User: The target is a pyridoxamine 5'-phosphate oxidase N-terminal domain-containing protein from Chloroflexota.

Target sequence: MSTVLERATFPDLRREQCIALTTFRKTGQAVTTPVWFAISLGTIYVETHGDAGKLKRLRHTARVTLAPCTYSGKVTGSTSEGNARLLTESEERTAASVALAKKYGVMRSLFHFVRNARRMLQRKANVEVVYIAIDPISG

Starting minibinder: DIYDEFEDILRRLNDNDLEQLRWMLSIVSPDYKKAFRVIERVRDDDDDDDDDDDDELRIALAALIDILNKTYHKFFD

In silico complex, binder last:
């Protein structure tokens, strides 16, 4: 028997390195990518870039699924459902940024640098960091 | 200088960071040991003599940026 409490929360993911985040194309086709994440007060925060394909898909539908995974994307735990929302308010964007920085530290700085440096060398405009919040839902 | 900032970041990686990065690189490239040696070279250069092998190091760092960018795209894009 499923309860409301089961659907209201994510499993304890604090020790997980990555989640396999699934977003959906307009056609319904699932696209799954490993992402870094931080969890705070029951909400999952993910950072991505303004030109990422997952942002295009989220404009179509906010429903996502997620599961803990290895860096190669191999799922290691149960799948949960969530609703994704883009963060626009500066206070929540800062909270997401701080949580992710605390979890990933210098590794996050390294990949932010590498992404920006690669675009500079290709004479492309820098692409802003975008924050996504994922709230748990029940089916 | 973009490469000076890159070197500074590489020097701040701790042992756990380096272990994770080695694993991530090994999935992306069969030549990951060469890439990882560049990281180690930057971190072991304690005299900061910028005159030695600057062009060779800069070429290696540019290649490392490319490999790390591919690593990011493999795992997080």
């Amino acid at each position: 028997m499923s309860t409301v409490l089961e659907r209201a929360t994510f499993p304890d993911l604090r020790r997980e390195q990555c989640i396999a985040l699934t977003t959906f194309r307009k056609t319904g086709q699932a696209v799954t990518t490993p992402v870094w994440f931080a969890i705070s007060l029951g909400t999952i925060y993910v950072e991505t870039h303004g030109d990422a394909g997952k942002l295009k898909r989220l404009r179509h539908t906010a429903r996502v699924t997620l599961a803990p995974c290895t860096y190669s994307g191999k799922v290691t735990g149960s799948t949960s459902e969530g609703n994704a929302r883009l963060l626009t308010e500066s206070e929540e964007r800062t909270a997401a940024s701080v949580a992710l920085a605390k979890k990933y530290g210098v590794m996050r700085s390294l990949f932010h640098f590498v992404r920006n440096a690669r675009r500079m060398l290709q004479r492309k405009a820098n692409v802003e960091v975008v924050y996504i919040a994922i709230d748990p839902i029940s089916g | 200088d973009i490469y000076d900032e890159f070197e500074d970041i590489l020097r701040r990686l701790n042992d756990n960071d380096l272990e994770q990065l080695r694993w991530m690189l090994s999935i992306v490239s069969p030549d990951y040991k060469k890439a990882f040696r560049v990281i180690e070279r930057v971190r072991d250069d304690d005299d900061d003599d910028d005159d030695d092998d600057d062009d060779e190091l800069r070429i290696a760092l540019a290649a490392l940026i490319d490999i790390l960018n591919k690593t990011y795209h493999k795992f997080f894009d």

Expert: All structures and outcomes here are model predictions, untested by experiment.

User: What does F6L+F75Y do?

Expert: It is predicted to improve binding and becomes the working design. The binder's Tyr75 keeps the ring contact with target Tyr71, adds a hydrogen bond to its backbone and reaches Pro34. Binder Leu6 still meets target Phe113, while Leu10 takes over at Leu110. The added hydroxyl plausibly helps, though neither mutation appears alone.

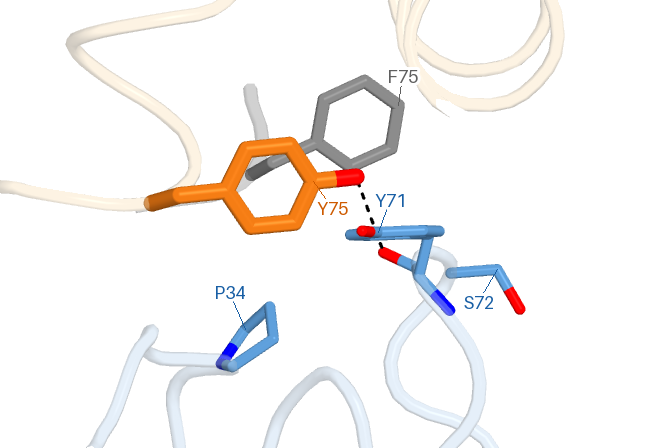
F75Y near target Pro34, Tyr71 and Ser72, with the old side chain gray, the new orange and target residues blue. Each close-up shows one of several predicted models, with close polar atoms joined by dashes; only those that persist from model to model count as bonds in the text.

User: And E5D+L13R?

Expert: This variant falls far behind, with no reliable predicted pose. Binder Leu13 lies against target Val106 and Met107, a greasy patch that probably suits arginine poorly.

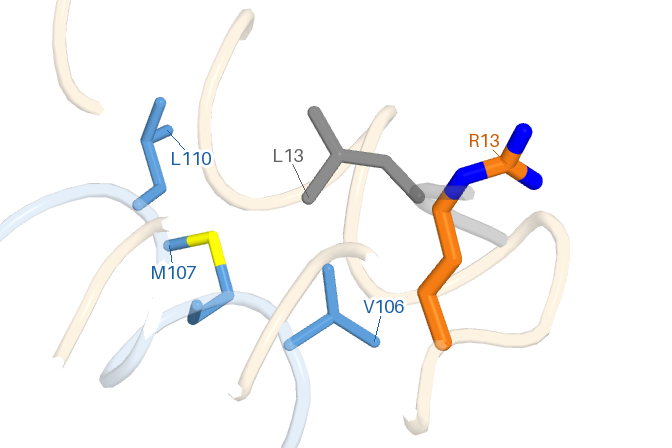
L13R overlaid on the earlier pose, beside target Val106, Met107 and Leu110.

User: What about E5N+N69E?

Expert: The predicted effect is neutral, so neither is kept. Binder Asn5 still touches target Phe113, and binder Glu69 forms a salt bridge to target Arg118. That arginine already pairs with binder Asp66, perhaps making another acid redundant.

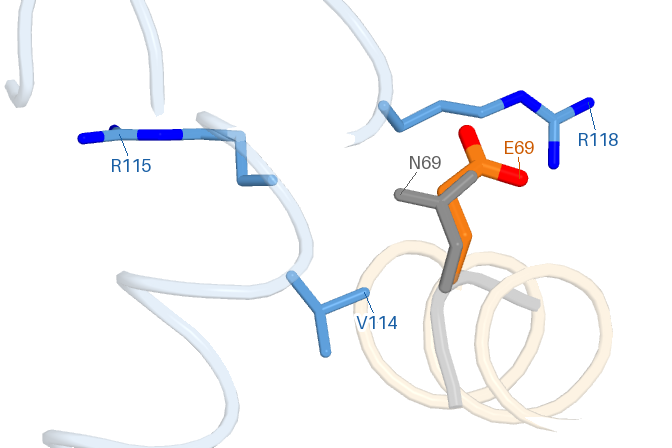
N69E with target Val114, Arg115 and Arg118.

User: How does W23E+K74I fare?

Expert: It comes out ahead in the prediction, and both mutations carry forward. Binder Glu23 rests against target Tyr71 as the tryptophan did, and binder Ile74 only grazes target Pro34. These contacts don't explain the gain.

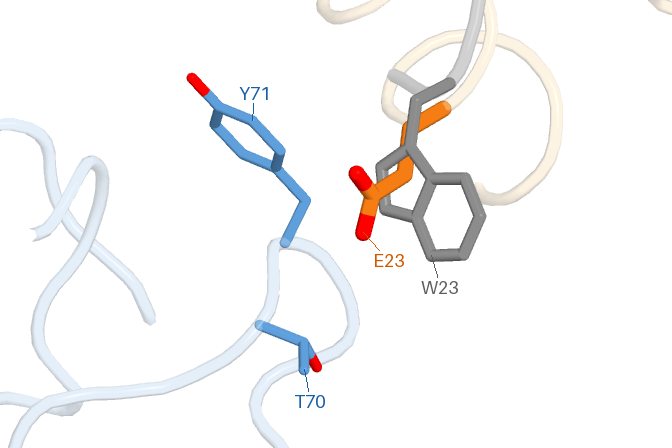
W23E beside target Thr70 and Tyr71.

User: L21I+D77Q?

Expert: The pair is predicted to impair binding. Branched Ile21 in the binder's second helix keeps target Met107 but loses Phe111. At the binder's tip, Gln77 holds a backbone hydrogen bond with target Lys54 but gives up the bond to His49. Either loss could matter.

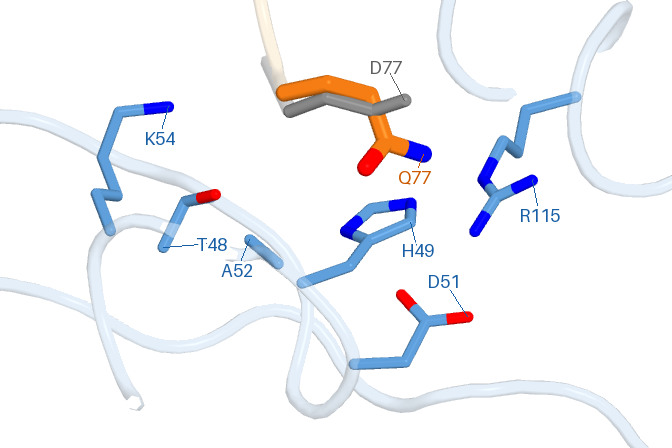
D77Q near target His49, Asp51 and Lys54.

User: What happens with Q20G+F76H?

Expert: It is far less likely to bind, by the model, which finds no dependable placement. Glycine removes the hydrogen bond from binder Gln20 to target Tyr71 and may loosen the helix. Histidine replaces binder Phe76, which lies against target Trp36 and Glu47. The blame can't be divided.

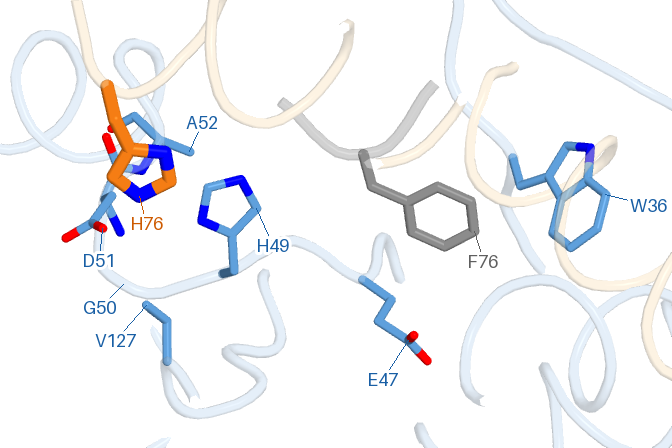
F76H superimposed on the earlier pose, near target Trp36, Glu47 and His49.

User: And I2E+E5R+D66L+Y75Q?

Expert: The predicted effect is strongly negative, and the binder shifts. Its Glu2 loses target Leu121, Leu66 cannot form the salt bridge to target Arg118, and Gln75 abandons target Cys18, Pro34 and Tyr71. Binder Arg5 still meets target Phe113. Losing several anchors together probably explains the fall.

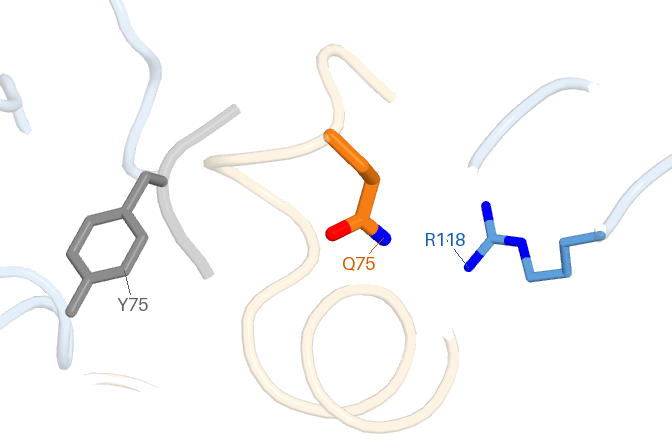
Y75Q, with the old binder overlaid on the new pose and target Arg118 drawn.

User: What about L13G+L68E?

Expert: It is predicted to be very damaging, and the pose moves. Binder Glu68 forms salt bridges with target Arg115 and Arg118 but leaves Leu110 and Phe111, while binder Gly13 retains only a faint touch on target Val106. Charge pairs apparently cannot replace that hydrophobic contact.

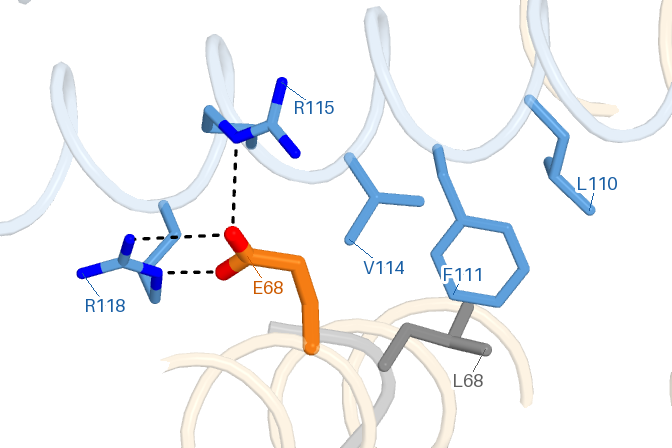
L68E among target Leu110, Phe111, Val114, Arg115 and Arg118.

User: Y72M+I74D?

Expert: This comes out behind in the prediction. Binder Met72 keeps target Phe111 and Arg115 but loses His49. Binder Asp74 brings a charge near target Thr33 and Pro34, hardly contacting either. The cause is unclear.

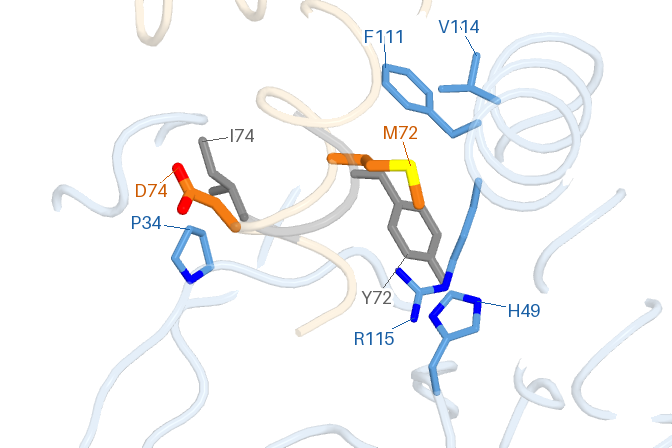
Y72M and I74D with target Pro34, His49, Phe111 and Arg115.

User: How about L13F+D17E+L68F+D77Q?

Expert: Predicted binding is greatly impaired. Binder Phe13 gains target Leu110, and binder Glu17 trades target Met107 for Val106. But binder Phe68 keeps only target Val114, and binder Gln77 loses its hydrogen bonds. A ring may fit poorly in the place of binder Leu68.

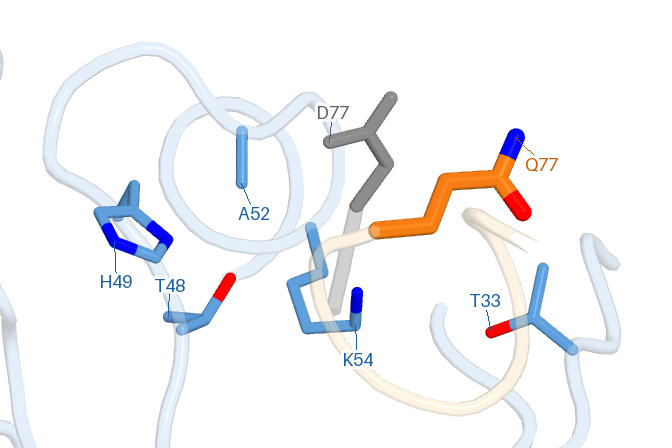
D77Q near target Thr33, His49, Ala52 and Lys54.

User: And R12A+L68F?

Expert: The variant lands far behind in the prediction. Binder Ala12 still touches target Val106, whereas binder Phe68 misses target Leu110, and the binder's Asp66 loses its salt bridge. Both losses recur with this phenylalanine, making it the likelier culprit.

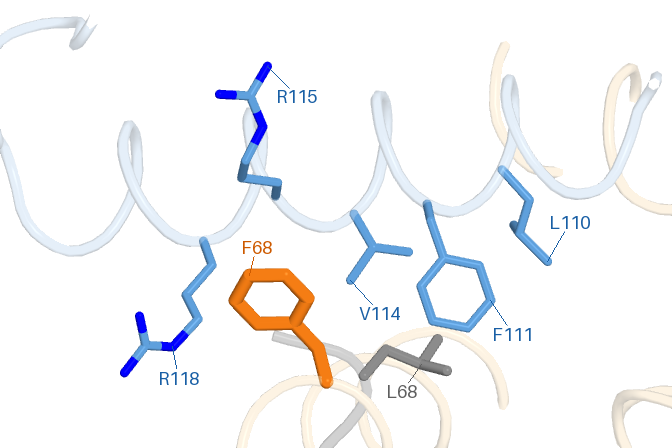
L68F beside target Leu110, Phe111, Val114 and Arg118.

User: What does Q20V+D66N do?

Expert: It is predicted to be tolerated, without displacing the working design. Binder Val20 touches target Tyr71 without hydrogen bonding, and binder Asn66 swaps the salt bridge to target Arg118 for a hydrogen bond. Neither original interaction seems essential.

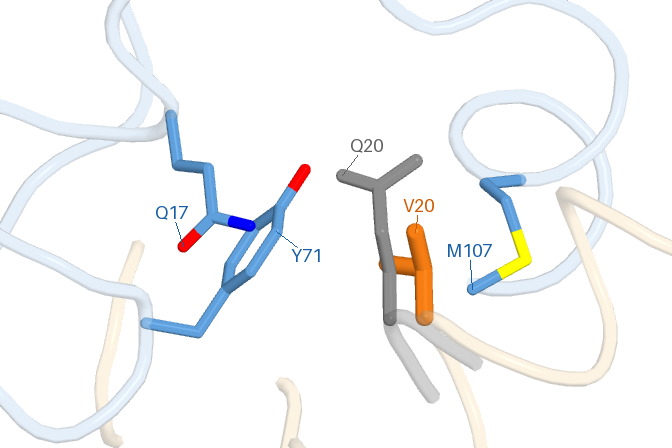
Q20V with target Gln17, Tyr71 and Met107.

User: D17E+I27V+E40L+Y75F?

Expert: The predicted effect is negative. Without its hydroxyl, binder Phe75 cannot hydrogen-bond to the backbone of target Tyr71, and it loses Cys18, which may account for the drop. Elsewhere in the binder, Glu17 gains a bond to the backbone of target Val106, Val27 keeps the old contacts, and Leu40 stays off the interface.

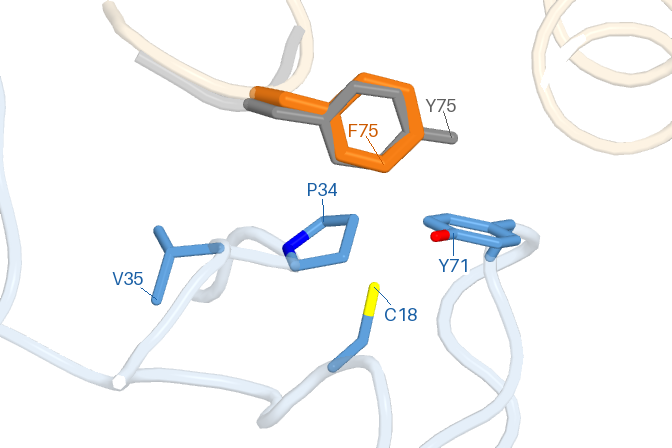
Y75F near target Cys18, Pro34, Val35 and Tyr71.

User: What about Y72S+H73T?

Expert: Predicted binding is about unchanged, so neither is adopted. Binder Ser72 keeps only target Phe111 and Thr73 makes no lasting contact, but binder Phe76 gains a backbone hydrogen bond with target His49, possibly compensating. The binder's Tyr72 ring therefore looks dispensable.

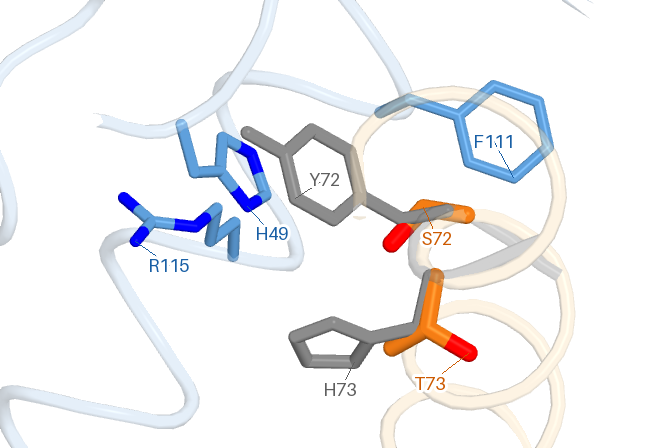
Y72S and H73T with target His49, Phe111 and Arg115.

User: And L21I+I27E+F76Q+D77Q?

Expert: This is predicted to be advantageous and becomes the working design. Binder Glu27 replaces nonpolar contact with hydrogen bonds to target Thr70 and the backbone of Tyr71 and Ser72. Binder Gln76 leaves target Trp36 to hydrogen-bond with His49, while binder Gln77 makes backbone bonds with target Gly53, Lys54 and Arg57. Binder Ile21 again loses target Phe111. Since L21I+D77Q alone came out behind, the gain probably depends on I27E, F76Q or both.

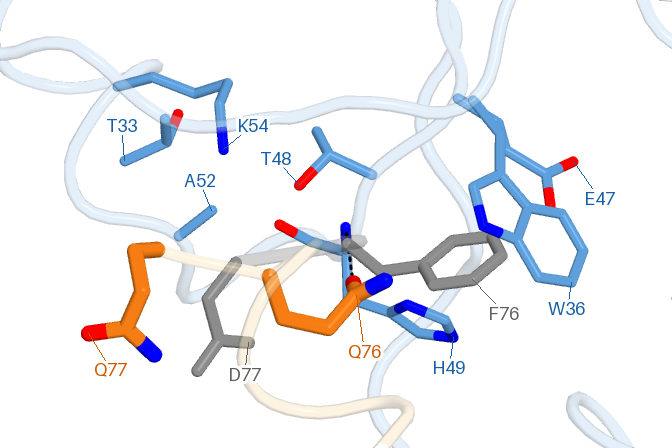
F76Q and D77Q near target Thr33, Trp36, His49 and Lys54.

User: How does E5R+I65W+L68V+Y75W fare?

Expert: It is much less likely to bind, by the model. The binder's Arg5 and Trp65 keep their predecessors' contacts, and Trp75 spreads onto target Cys18 and Val35. Yet the shorter binder Val68 misses target Leu110, and extra contact elsewhere apparently doesn't compensate.

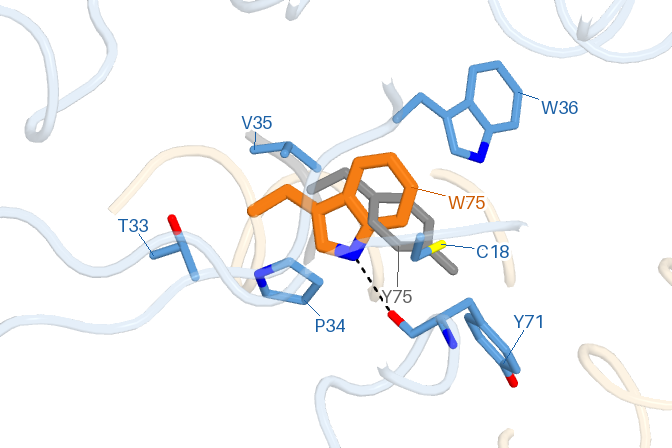
Y75W among target Cys18, Pro34, Val35, Trp36 and Tyr71.

User: I2M+D17I+L68Y+Y72H?

Expert: The predicted damage is severe, leaving no trustworthy pose. The mutations alter the binder's contacts with target Leu121, Val106 and the surface around Phe111. A poor fit of binder Tyr68 would agree with the phenylalanine variants, but that is an inference.

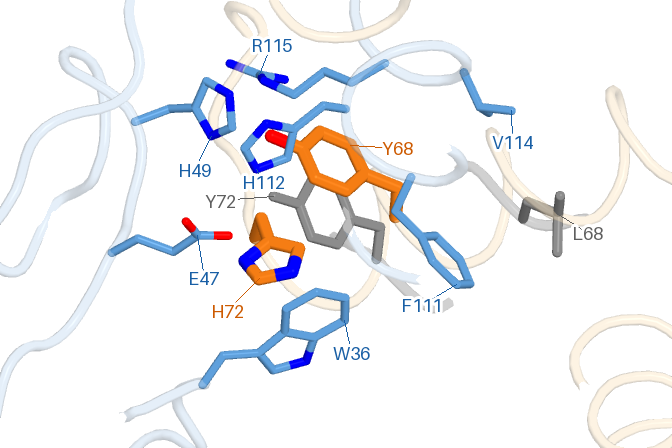
Y72H and L68Y placed on the earlier pose, near target His49, Phe111 and Val114.

User: And Y3N+T71A?

Expert: The predicted effect is neutral, and the working design stays. Binder Tyr3 only brushes target Leu121, and binder Thr71 has no persistent contact, so there seems little to lose.

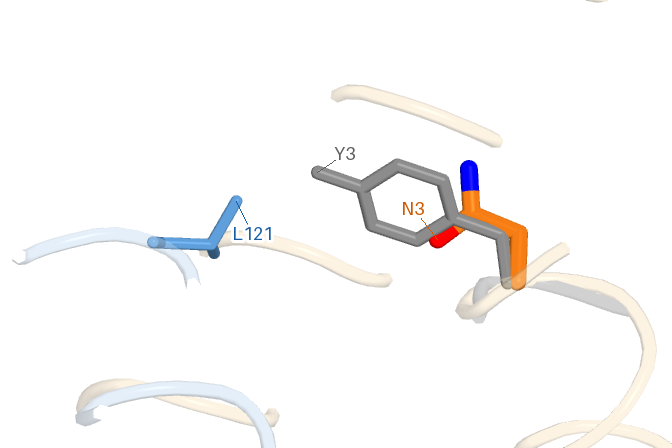
Y3N with target Leu121.

User: Which design is best overall, and what does this target want?

Expert: The best carries F6L+L21I+W23E+I27E+K74I+F75Y+F76Q+D77Q. It comes out far ahead of the start in the prediction, with a confidently modelled interface.

Final sequence: DIYDELEDILRRLNDNDLEQIREMLSEVSPDYKKAFRVIERVRDDDDDDDDDDDDELRIALAALIDILNKTYHIYQQ

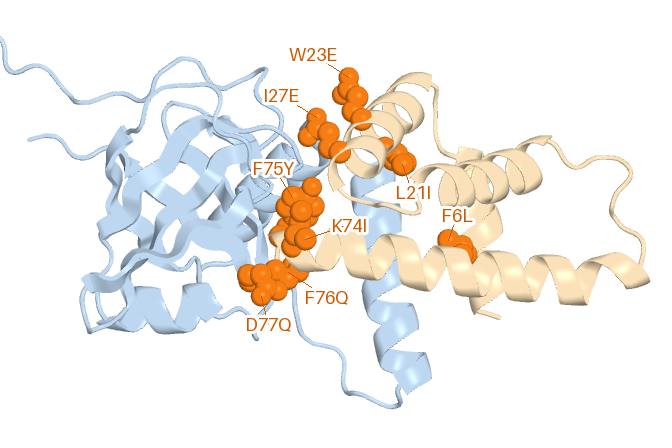
The final complex, with the target pale blue, the binder pale orange and side chains differing from the start as orange spheres.

The predictions favor a hydrophobic center with hydrogen bonds around it. Binder Leu68 covers target Leu110, Phe111 and Val114, and every variant replacing it falls far behind, though always with other mutations present. Binder Leu6, Ile9, Leu10, Leu13, Ile21 and Met24 extend that nonpolar face across target Val106, Met107, Leu110, Phe111 and Phe113.

Around it, the model prefers tyrosine at binder position 75, combining ring contact with a bond to the backbone of target Tyr71. It also favors, as a set, binder Glu27 facing target Thr70 to Ser72 and glutamines at 76 and 77 facing target His49 and Lys54. Binder position 66 accepts aspartate or asparagine opposite target Arg118, and positions 3, 71 and 73 look permissive.

The predictions argue against changing the size or charge of binder Leu68, putting glycine or arginine at 13, and trading hydrophobic contact for salt bridges to the target's arginines.